# Substitutions in a nanobody against an HNH endonuclease domain protein

The surface that this nanobody covered on its target, an HNH endonuclease domain protein, combined short helical stretches, neighboring loops and the C-terminal tail. It presented a mixture of aromatic, aliphatic and charged side chains. All structures and binding effects described here were computed, and none was tested by experiment.

Target sequence: MVRKTLNTSRWKRLRNYVMARDGYRCQESLRYGQSVPAEMVHHIYPVREYPELEFVAWNLVALSNYQHNKMHNRNTDEITKKGKEWQKRKKREFEKFYSTPPLKN

Starting nanobody: EVQLVESGGGLVQPGGSLRLSCAASGFTLSDNIMSWVRQAPGKGLEWIGRINQGGRTVYNPSLESLVTISRDNSKNTLYLQMNSLRAEDTATYYCARDDLTPIFLTSGPHFDVWGQGTTVTVSS

The predicted pose of the binder on its target:
């Protein structure tokens, strides 16, 4: 119970940070020269596969609902080609995360 | 009490293969993200890879072709298969449980439970 409440608060703060970072505009639409308001924050590497990346800022991008709907196949939950392009754009950050030496207390 | 115990280390010739085991007690492996980490003599820790709750793996890009992580849920045991071993793979190998605490950092994985380690020596 307490953990769920804390995670919700942390998510709201992170979402607000990402929305501000991205200028409150859909970052996919901007790639095509269209300034469209962002409506949500998308996990580039999905949480089901990568729970450890849920709250990692480089893994988040602001999107319109229209563009977000194109990131996963609605019926299969499989990532689309468009979704995979975002993963490719973040491949360097992904590899750096998994190449960073862990801390041992 | 939560515990991880690694085994299967030893001396192996270059080009050889070895499978390490990590027995977990006090918690269920398949409810957690589990990692393998190594430390070569005189070097820092190096993350090898992890297996998530659904059985999906991610590896350090520099090691991806050399290692395979698997899990036997009925034995609550984690495995690391290593192939084509080289002298630079000489290290103490640890299994570790991911903290799962939300982290806003871009740094690497963080662990709350570690095993004692098992030593692999790759030598003629």
């Amino acid at each position: 119970m307490v953990r769920k409440t804390l995670n919700t608060s942390r998510w709201k703060r992170l979402r607000n940070y990402v929305m501000a970072r991205d200028g409150y505009r859909c970052q996919e639409s901007l790639r095509y020269g269209q300034s469209v308001p962002a409506e949500m924050v998308h996990h580039i590497y999905p949480v089901r596969e990568y729970p450890e990346l849920e709250f990692v800022a480089w893994n988040l991008v602001a999107l319109s609902n229209y563009q977000h709907n194109k990131m996963h196949n609605r019926n299969t939950d499989e990532i689309t080609k468009k979704g995979k392009e975002w993963q490719k754009r973040k491949k360097r950050e992904f590899e750096k995360f998994y190449s960073t030496p862990p801390l041992k207390n | 009490e939560v515990q991880l115990v690694e085994s299967g280390g030893g001396l192996v010739q270059p080009g050889g293969s070895l499978r390490l085991s990590c027995a977990a007690s006090g918690f269920t492996l398949s409810d957690n993200i589990m990692s393998w980490v190594r430390q070569a003599p005189g070097k820092g820790l190096e993350w090898i890879g992890r297996i998530n709750q659904g059985g999906r793996t991610v590896y350090n890009p520099s090691l991806e072709s050399l290692v395979t992580i698997s899990r036997d849920n009925s034995k609550n045991t984690l495995y690391l298969q290593m192939n084509s071993l080289r002298a630079e793979d000489t290290a103490t190998y640890y299994c570790a449980r991911d903290d799962l605490t939300p982290i806003f950092l871009t740094s690497g994985p963080h662990f709350d439970v570690w095993g004692q380690g098992t030593t692999v020596t790759v030598s003629s």

Numbering is sequential along each chain and follows no antibody scheme. Each trial made two substitutions in the parent sequence, meaning the best design up to that point, so each outcome belonged to the pair.

## Trial 1: proline 102 to threonine, proline 109 to valine

Both binder prolines lay in CDR3, and their contacts were unknown because the starting nanobody could not be placed reliably on the target. The predicted binding outlook for the pair was likely negative. The variant could not be placed either. Losing two prolines may have loosened the loop.

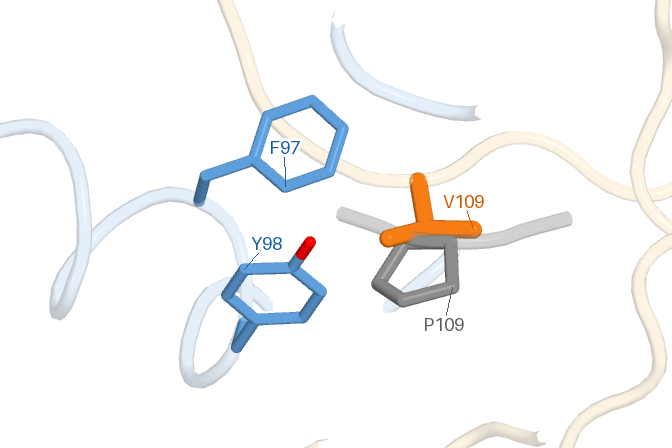
Proline 109 to valine near target Phe97 and Tyr98, with the old side chain gray, the new one orange and target residues blue. In every panel, a dashed line is a polar contact in that particular model; the text counts only contacts that most of the models share.

## Trial 2: arginine 50 to aspartate, phenylalanine 111 to isoleucine

Binder Arg50 in CDR2 and Phe111 in CDR3 had no assignable partners. The likely effect of replacing them was that predicted binding got weaker. The pair reversed a charge and removed an aromatic ring, but no dependable pose showed which mattered.

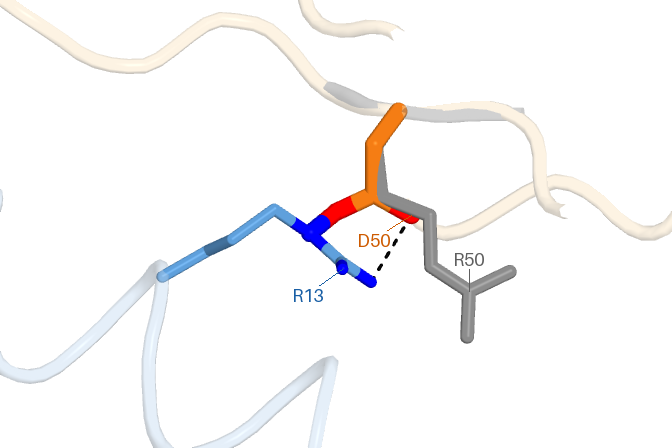
Arginine 50 to aspartate near target Arg13, with the old binder superposed on the new pose.

## Trial 3: arginine 50 to tyrosine, leucine 105 to tyrosine

Tyrosines replaced binder Arg50 and the CDR3 residue Leu105, whose contacts were unresolved. In this binder, the pair was predicted to reduce binding. Placement stayed uncertain, so the lost charge and the added bulk were both possible causes.

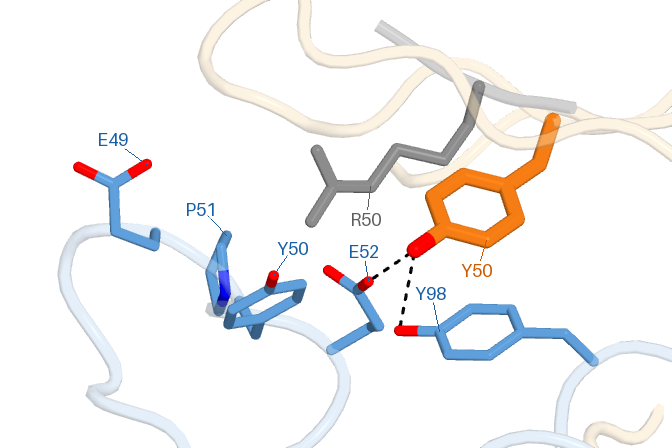
Arginine 50 to tyrosine near target Glu49, Tyr50, Pro51, Glu52 and Tyr98.

## Trial 4: valine 58 to asparagine, glycine 108 to tyrosine

Binder Val58 in CDR2 and Gly108 in CDR3 had no established contacts. In the model, the variant seemed to bind less strongly than the parent sequence. It made one site polar and the other bulky, but gave no trustworthy structure to explain the result.

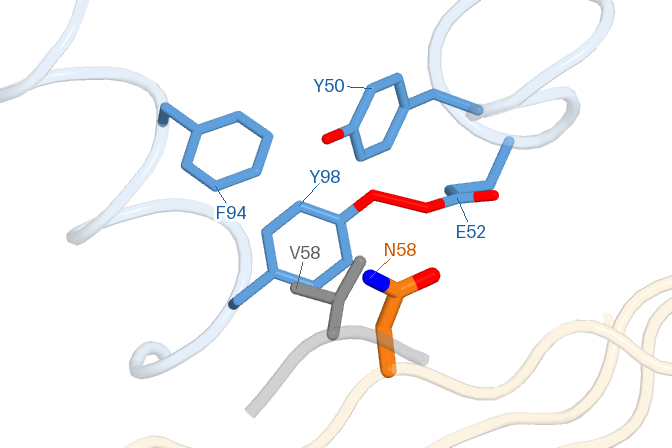
Valine 58 to asparagine near target Tyr50, Glu52, Phe94 and Tyr98.

## Trial 5: phenylalanine 104 to isoleucine, glycine 108 to aspartate

Both substitutions fell in CDR3, at residues with undetermined partners. Placed in the parent sequence, they shifted predicted binding unfavorably. The pose remained doubtful, though losing a ring or adding a negative charge could have been costly.

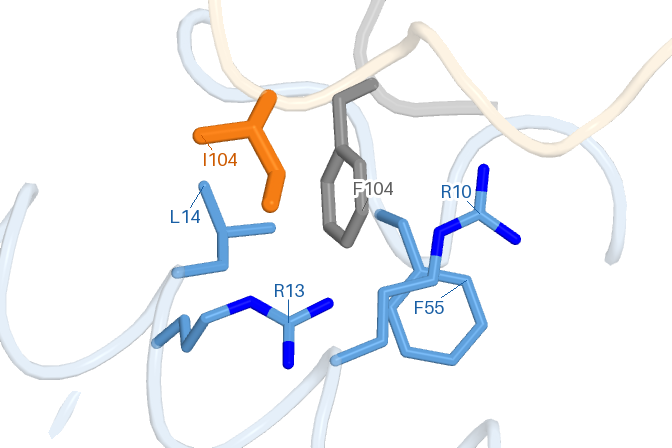
Phenylalanine 104 to isoleucine near target Arg10, Arg13, Leu14 and Phe55.

## Trial 6: aspartate 98 to lysine, isoleucine 103 to asparagine

What binder Asp98 and Ile103 touched from CDR3 was unknown. The computed outlook for binding was likely negative. A charge was reversed and a hydrophobic side chain became polar, with no reliable contacts to account for the decline.

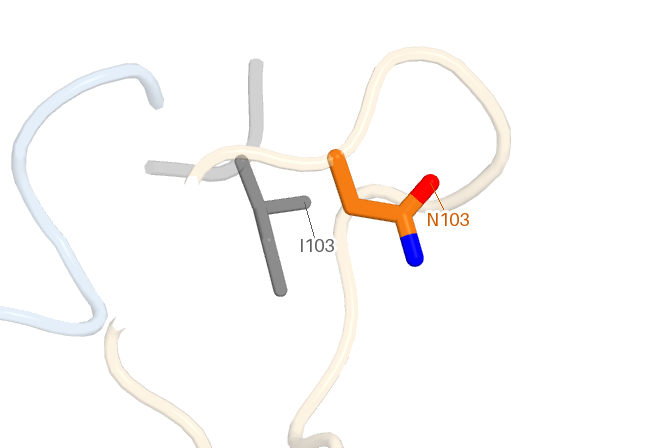
Isoleucine 103 to asparagine, with the old binder superposed on the new pose and no target residue close enough to draw.

## Trial 7: arginine 50 to valine, phenylalanine 111 to valine

Small branched side chains replaced binder Arg50 and Phe111, neither of which had defined contacts. The expected effect was that binding weakened. No clear pose emerged. Aspartate, tyrosine and valine at position 50 had all appeared in losing pairs, which suggested, without proving, a preference for arginine.

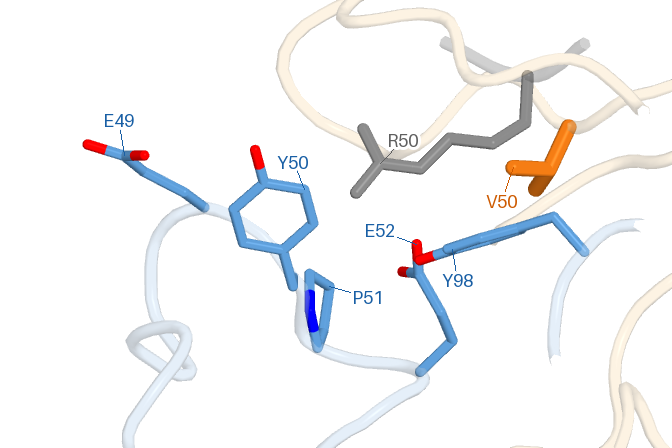
Arginine 50 to valine near target Glu49, Tyr50, Pro51, Glu52 and Tyr98.

## Trial 8: valine 58 to methionine, glycine 108 to leucine

Larger hydrophobic residues replaced binder Val58 and Gly108, whose partners were unresolved. The pair reduced this binder's computed binding. The variant had no dependable placement, so the cause remained open.

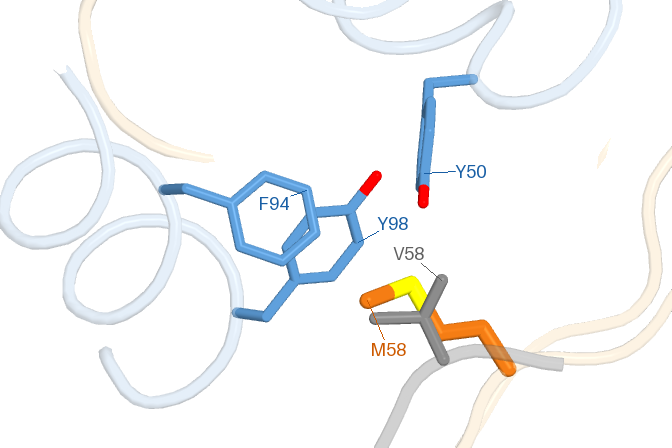
Valine 58 to methionine near target Tyr50, Phe94 and Tyr98.

## Trial 9: asparagine 52 to alanine, proline 102 to tryptophan

Binder Asn52 in CDR2 and Pro102 in CDR3 had no known contacts. The modeled variant appeared to bind less strongly than the parent sequence. Its pose was also uncertain, though trading proline for a large indole may have disturbed the loop's shape.

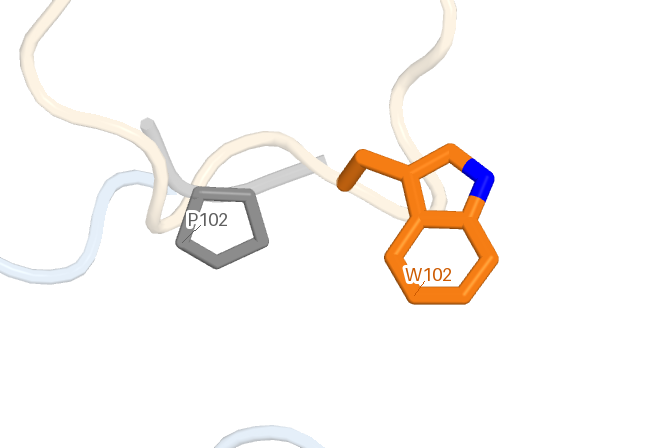
Proline 102 to tryptophan, with the old binder superposed on the new pose and no target residue within drawing range.

## Trial 10: isoleucine 103 to proline, glycine 108 to arginine

Binder Ile103 and Gly108, both in CDR3, had no assignable partners. Introduced into the parent sequence, the substitutions shifted predicted binding favorably, and both were carried forward.

The nanobody now took a defined pose. Its Arg108 lay against target Thr100 and Leu103 and hydrogen-bonded to the backbone of target Pro101, while its Pro103 only grazed target Arg10. Proline may have shaped the loop while arginine reached the target's tail.

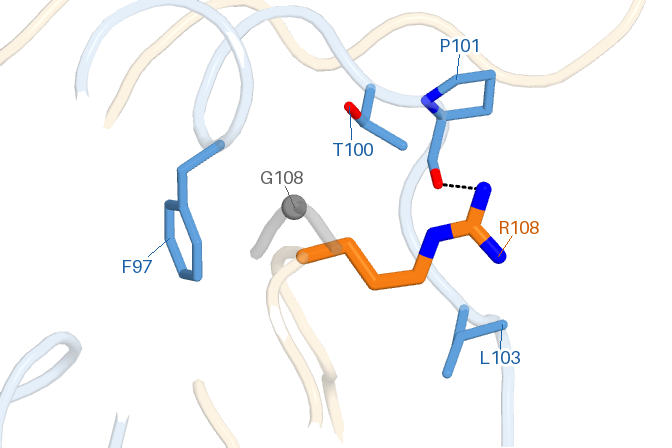
Glycine 108 to arginine near target Phe97, Thr100, Pro101 and Leu103.

## Trial 11: valine 58 to leucine, serine 107 to proline

Binder Val58 rested on target Tyr50 and Tyr98, and Ser107 in CDR3 brushed target Val56, Trp58 and Phe97. The predicted binding outlook was strongly positive, and the variant became the parent sequence.

Leu58 kept both tyrosines and also reached target Phe94. Pro107 settled against the three residues that serine had skimmed. Elsewhere, binder Leu100, Pro102 and Pro103 gained packing with target Glu52, Val56 and Leu103, respectively. The added nonpolar surface probably suited these largely aromatic patches, and a stiffer CDR3 may have seated more closely.

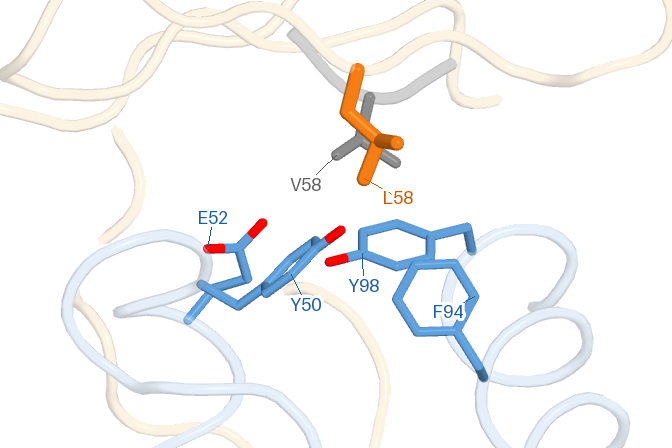
Valine 58 to leucine near target Tyr50, Glu52, Phe94 and Tyr98.

## Trial 12: arginine 56 to tyrosine, proline 109 to serine

Binder Arg56 in CDR2 lay against target Glu49 and formed a salt bridge with it. Binder Pro109 contacted target Phe97 and Pro102 and shared a backbone hydrogen bond with target Leu103. The likely effect of the substitutions was that predicted binding got much weaker, and neither was kept.

The variant could no longer be placed reliably. Tyrosine cannot form the salt bridge, and serine lacks proline's rigid ring, so either change could have contributed.

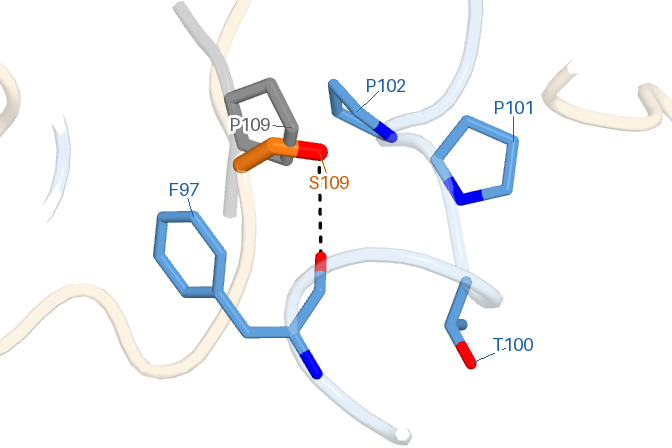
Proline 109 to serine near target Phe97, Thr100, Pro101 and Pro102.

## Trial 13: phenylalanine 104 to leucine, arginine 108 to valine

Binder Phe104 sat among target Arg10, Leu14 and Phe55, with a backbone hydrogen bond to target Ala57. Binder Arg108 held target Thr100, Pro101 and Leu103. In this binder, the pair sharply reduced predicted binding and was dropped.

Leu104 touched only target Arg10 and Arg13, Val108 touched only target Thr100, and both hydrogen bonds disappeared. The packing gained by binder Leu100, Pro102 and Pro103 in trial 11 also vanished, although Leu100 met target Arg3. Leucine may have filled the ring's site too poorly to keep CDR3 seated.

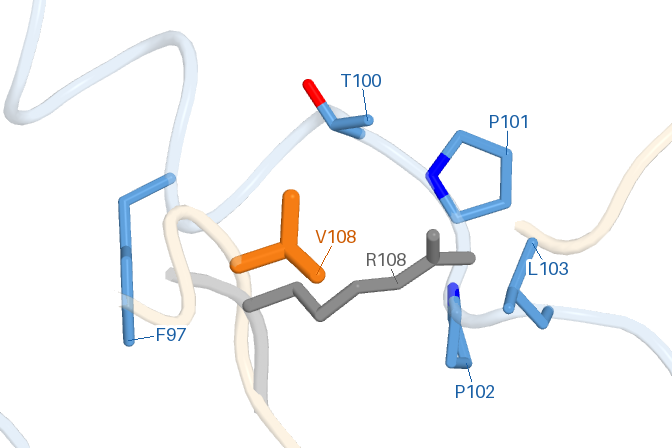
Arginine 108 to valine near target Phe97, Thr100, Pro101, Pro102 and Leu103.

## Trial 14: asparagine 52 to threonine, arginine 108 to glycine

Binder Asn52 hydrogen-bonded to the backbone of target Glu49, and Arg108 still engaged the target's tail. By prediction, the variant seemed to bind more strongly than the parent sequence, which it replaced.

Thr52 packed against target Pro51, while Gly108 made only glancing contact with target Phe97 and Thr100. Binder Arg50 gained packing with target Glu52, and binder Tyr94 with target Lys104. However, binder Arg56 lost its salt bridge, Leu58 left target Phe94, Leu100 left target Glu52, and Arg97 approached the similarly charged target Arg3.

These mixed changes did not clearly explain the gain. Threonine's methyl group may have suited the proline ring, and the result showed that Arg108 was dispensable in this setting.

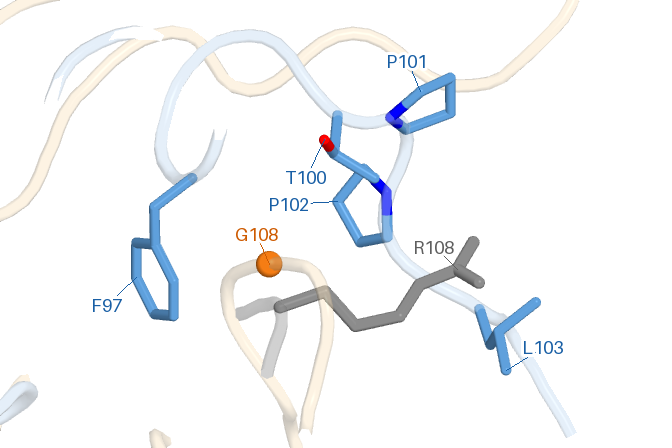
Arginine 108 to glycine near target Phe97, Thr100, Pro101, Pro102 and Leu103.

## Trial 15: leucine 58 to tyrosine, arginine 97 to glutamine

Binder Leu58 lay against target Tyr50 and Tyr98, and Arg97 at the base of CDR3 sat near target Arg3. Placed in the parent sequence, the substitutions shifted computed binding very unfavorably and were not retained.

No dependable pose remained. Glutamine should have eased the charge repulsion, but tyrosine may have crowded the aromatic patch, or Arg97 may have supported the loop.

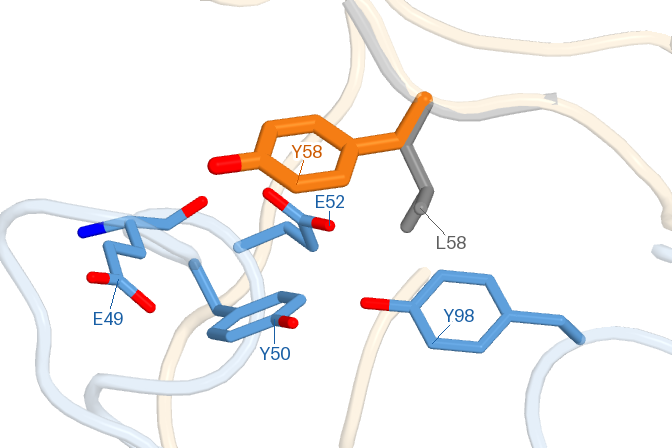
Leucine 58 to tyrosine near target Glu49, Tyr50, Glu52 and Tyr98, with the variant superposed on the earlier design's pose.

## Trial 16: isoleucine 33 to threonine, leucine 105 to tyrosine

Binder Ile33 in CDR1 covered target Pro51 and Glu52, and Leu105 rested on target Tyr17. The predicted binding outlook was likely negative, so the parent sequence stood.

Thr33 scarcely reached target Pro51, whereas Tyr105 kept target Tyr17 and added Ala57. Binder Leu100 gained target Pro51 and Glu52, Pro109 gained target Tyr98, and Arg97 no longer sat near target Arg3. However, binder Arg50 lost its packing with target Glu52, and Trp114 lost target Pro102. Thinner coverage from the smaller, more polar threonine may have helped outweigh the gains.

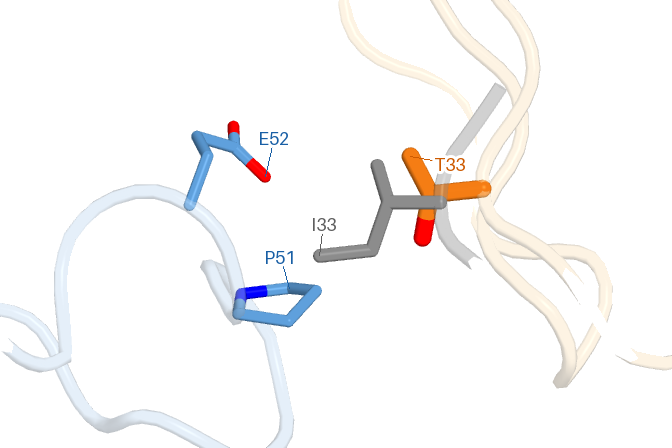
Isoleucine 33 to threonine near target Pro51 and Glu52.

## The resulting design

The variant from trial 14 ranked best overall, with a confidently modeled interface and far better predicted binding than the start. It carried asparagine 52 to threonine, valine 58 to leucine, isoleucine 103 to proline and serine 107 to proline.

Final nanobody: EVQLVESGGGLVQPGGSLRLSCAASGFTLSDNIMSWVRQAPGKGLEWIGRITQGGRTLYNPSLESLVTISRDNSKNTLYLQMNSLRAEDTATYYCARDDLTPPFLTPGPHFDVWGQGTTVTVSS

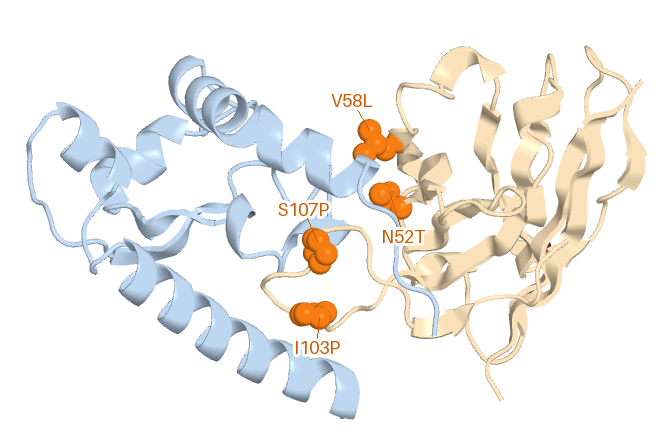
The whole final complex, with the target pale blue, the binder pale orange and side chains that differ from the start as orange spheres.

## What the predictions favored for this target

The predictions favored a hydrophobic, proline-rich CDR3. Binder Phe104 set an aromatic ring against target Arg10, Arg13 and Leu14, and Leu105 met target Tyr17. Binder prolines 102, 107 and 109 contacted target Phe55, Thr100 and Phe97, respectively, while Pro103 perhaps served mainly to shape the loop. Position 108 needed no side chain.

Around target residues 49 to 52, the models favored isoleucine at binder position 33, threonine at 52 and arginine at 50 and 56, with Arg50 forming a salt bridge to target Glu52. A medium aliphatic side chain, leucine, suited position 58 against target Tyr50 and Tyr98. Binder Asp112 paired with target Arg3, and framework residues Val37, Leu45, Trp47, Tyr94 and Trp114 together cradled target Tyr98, Pro102 and Lys104, although these binder positions were never varied.

The predictions argued against replacing binder Arg50, removing Pro102 or Pro109, shrinking Ile33, Phe104 or Phe111, and putting tyrosine at 58 or 105. Each caution rested on paired substitutions, so no single residue could be assigned the whole effect.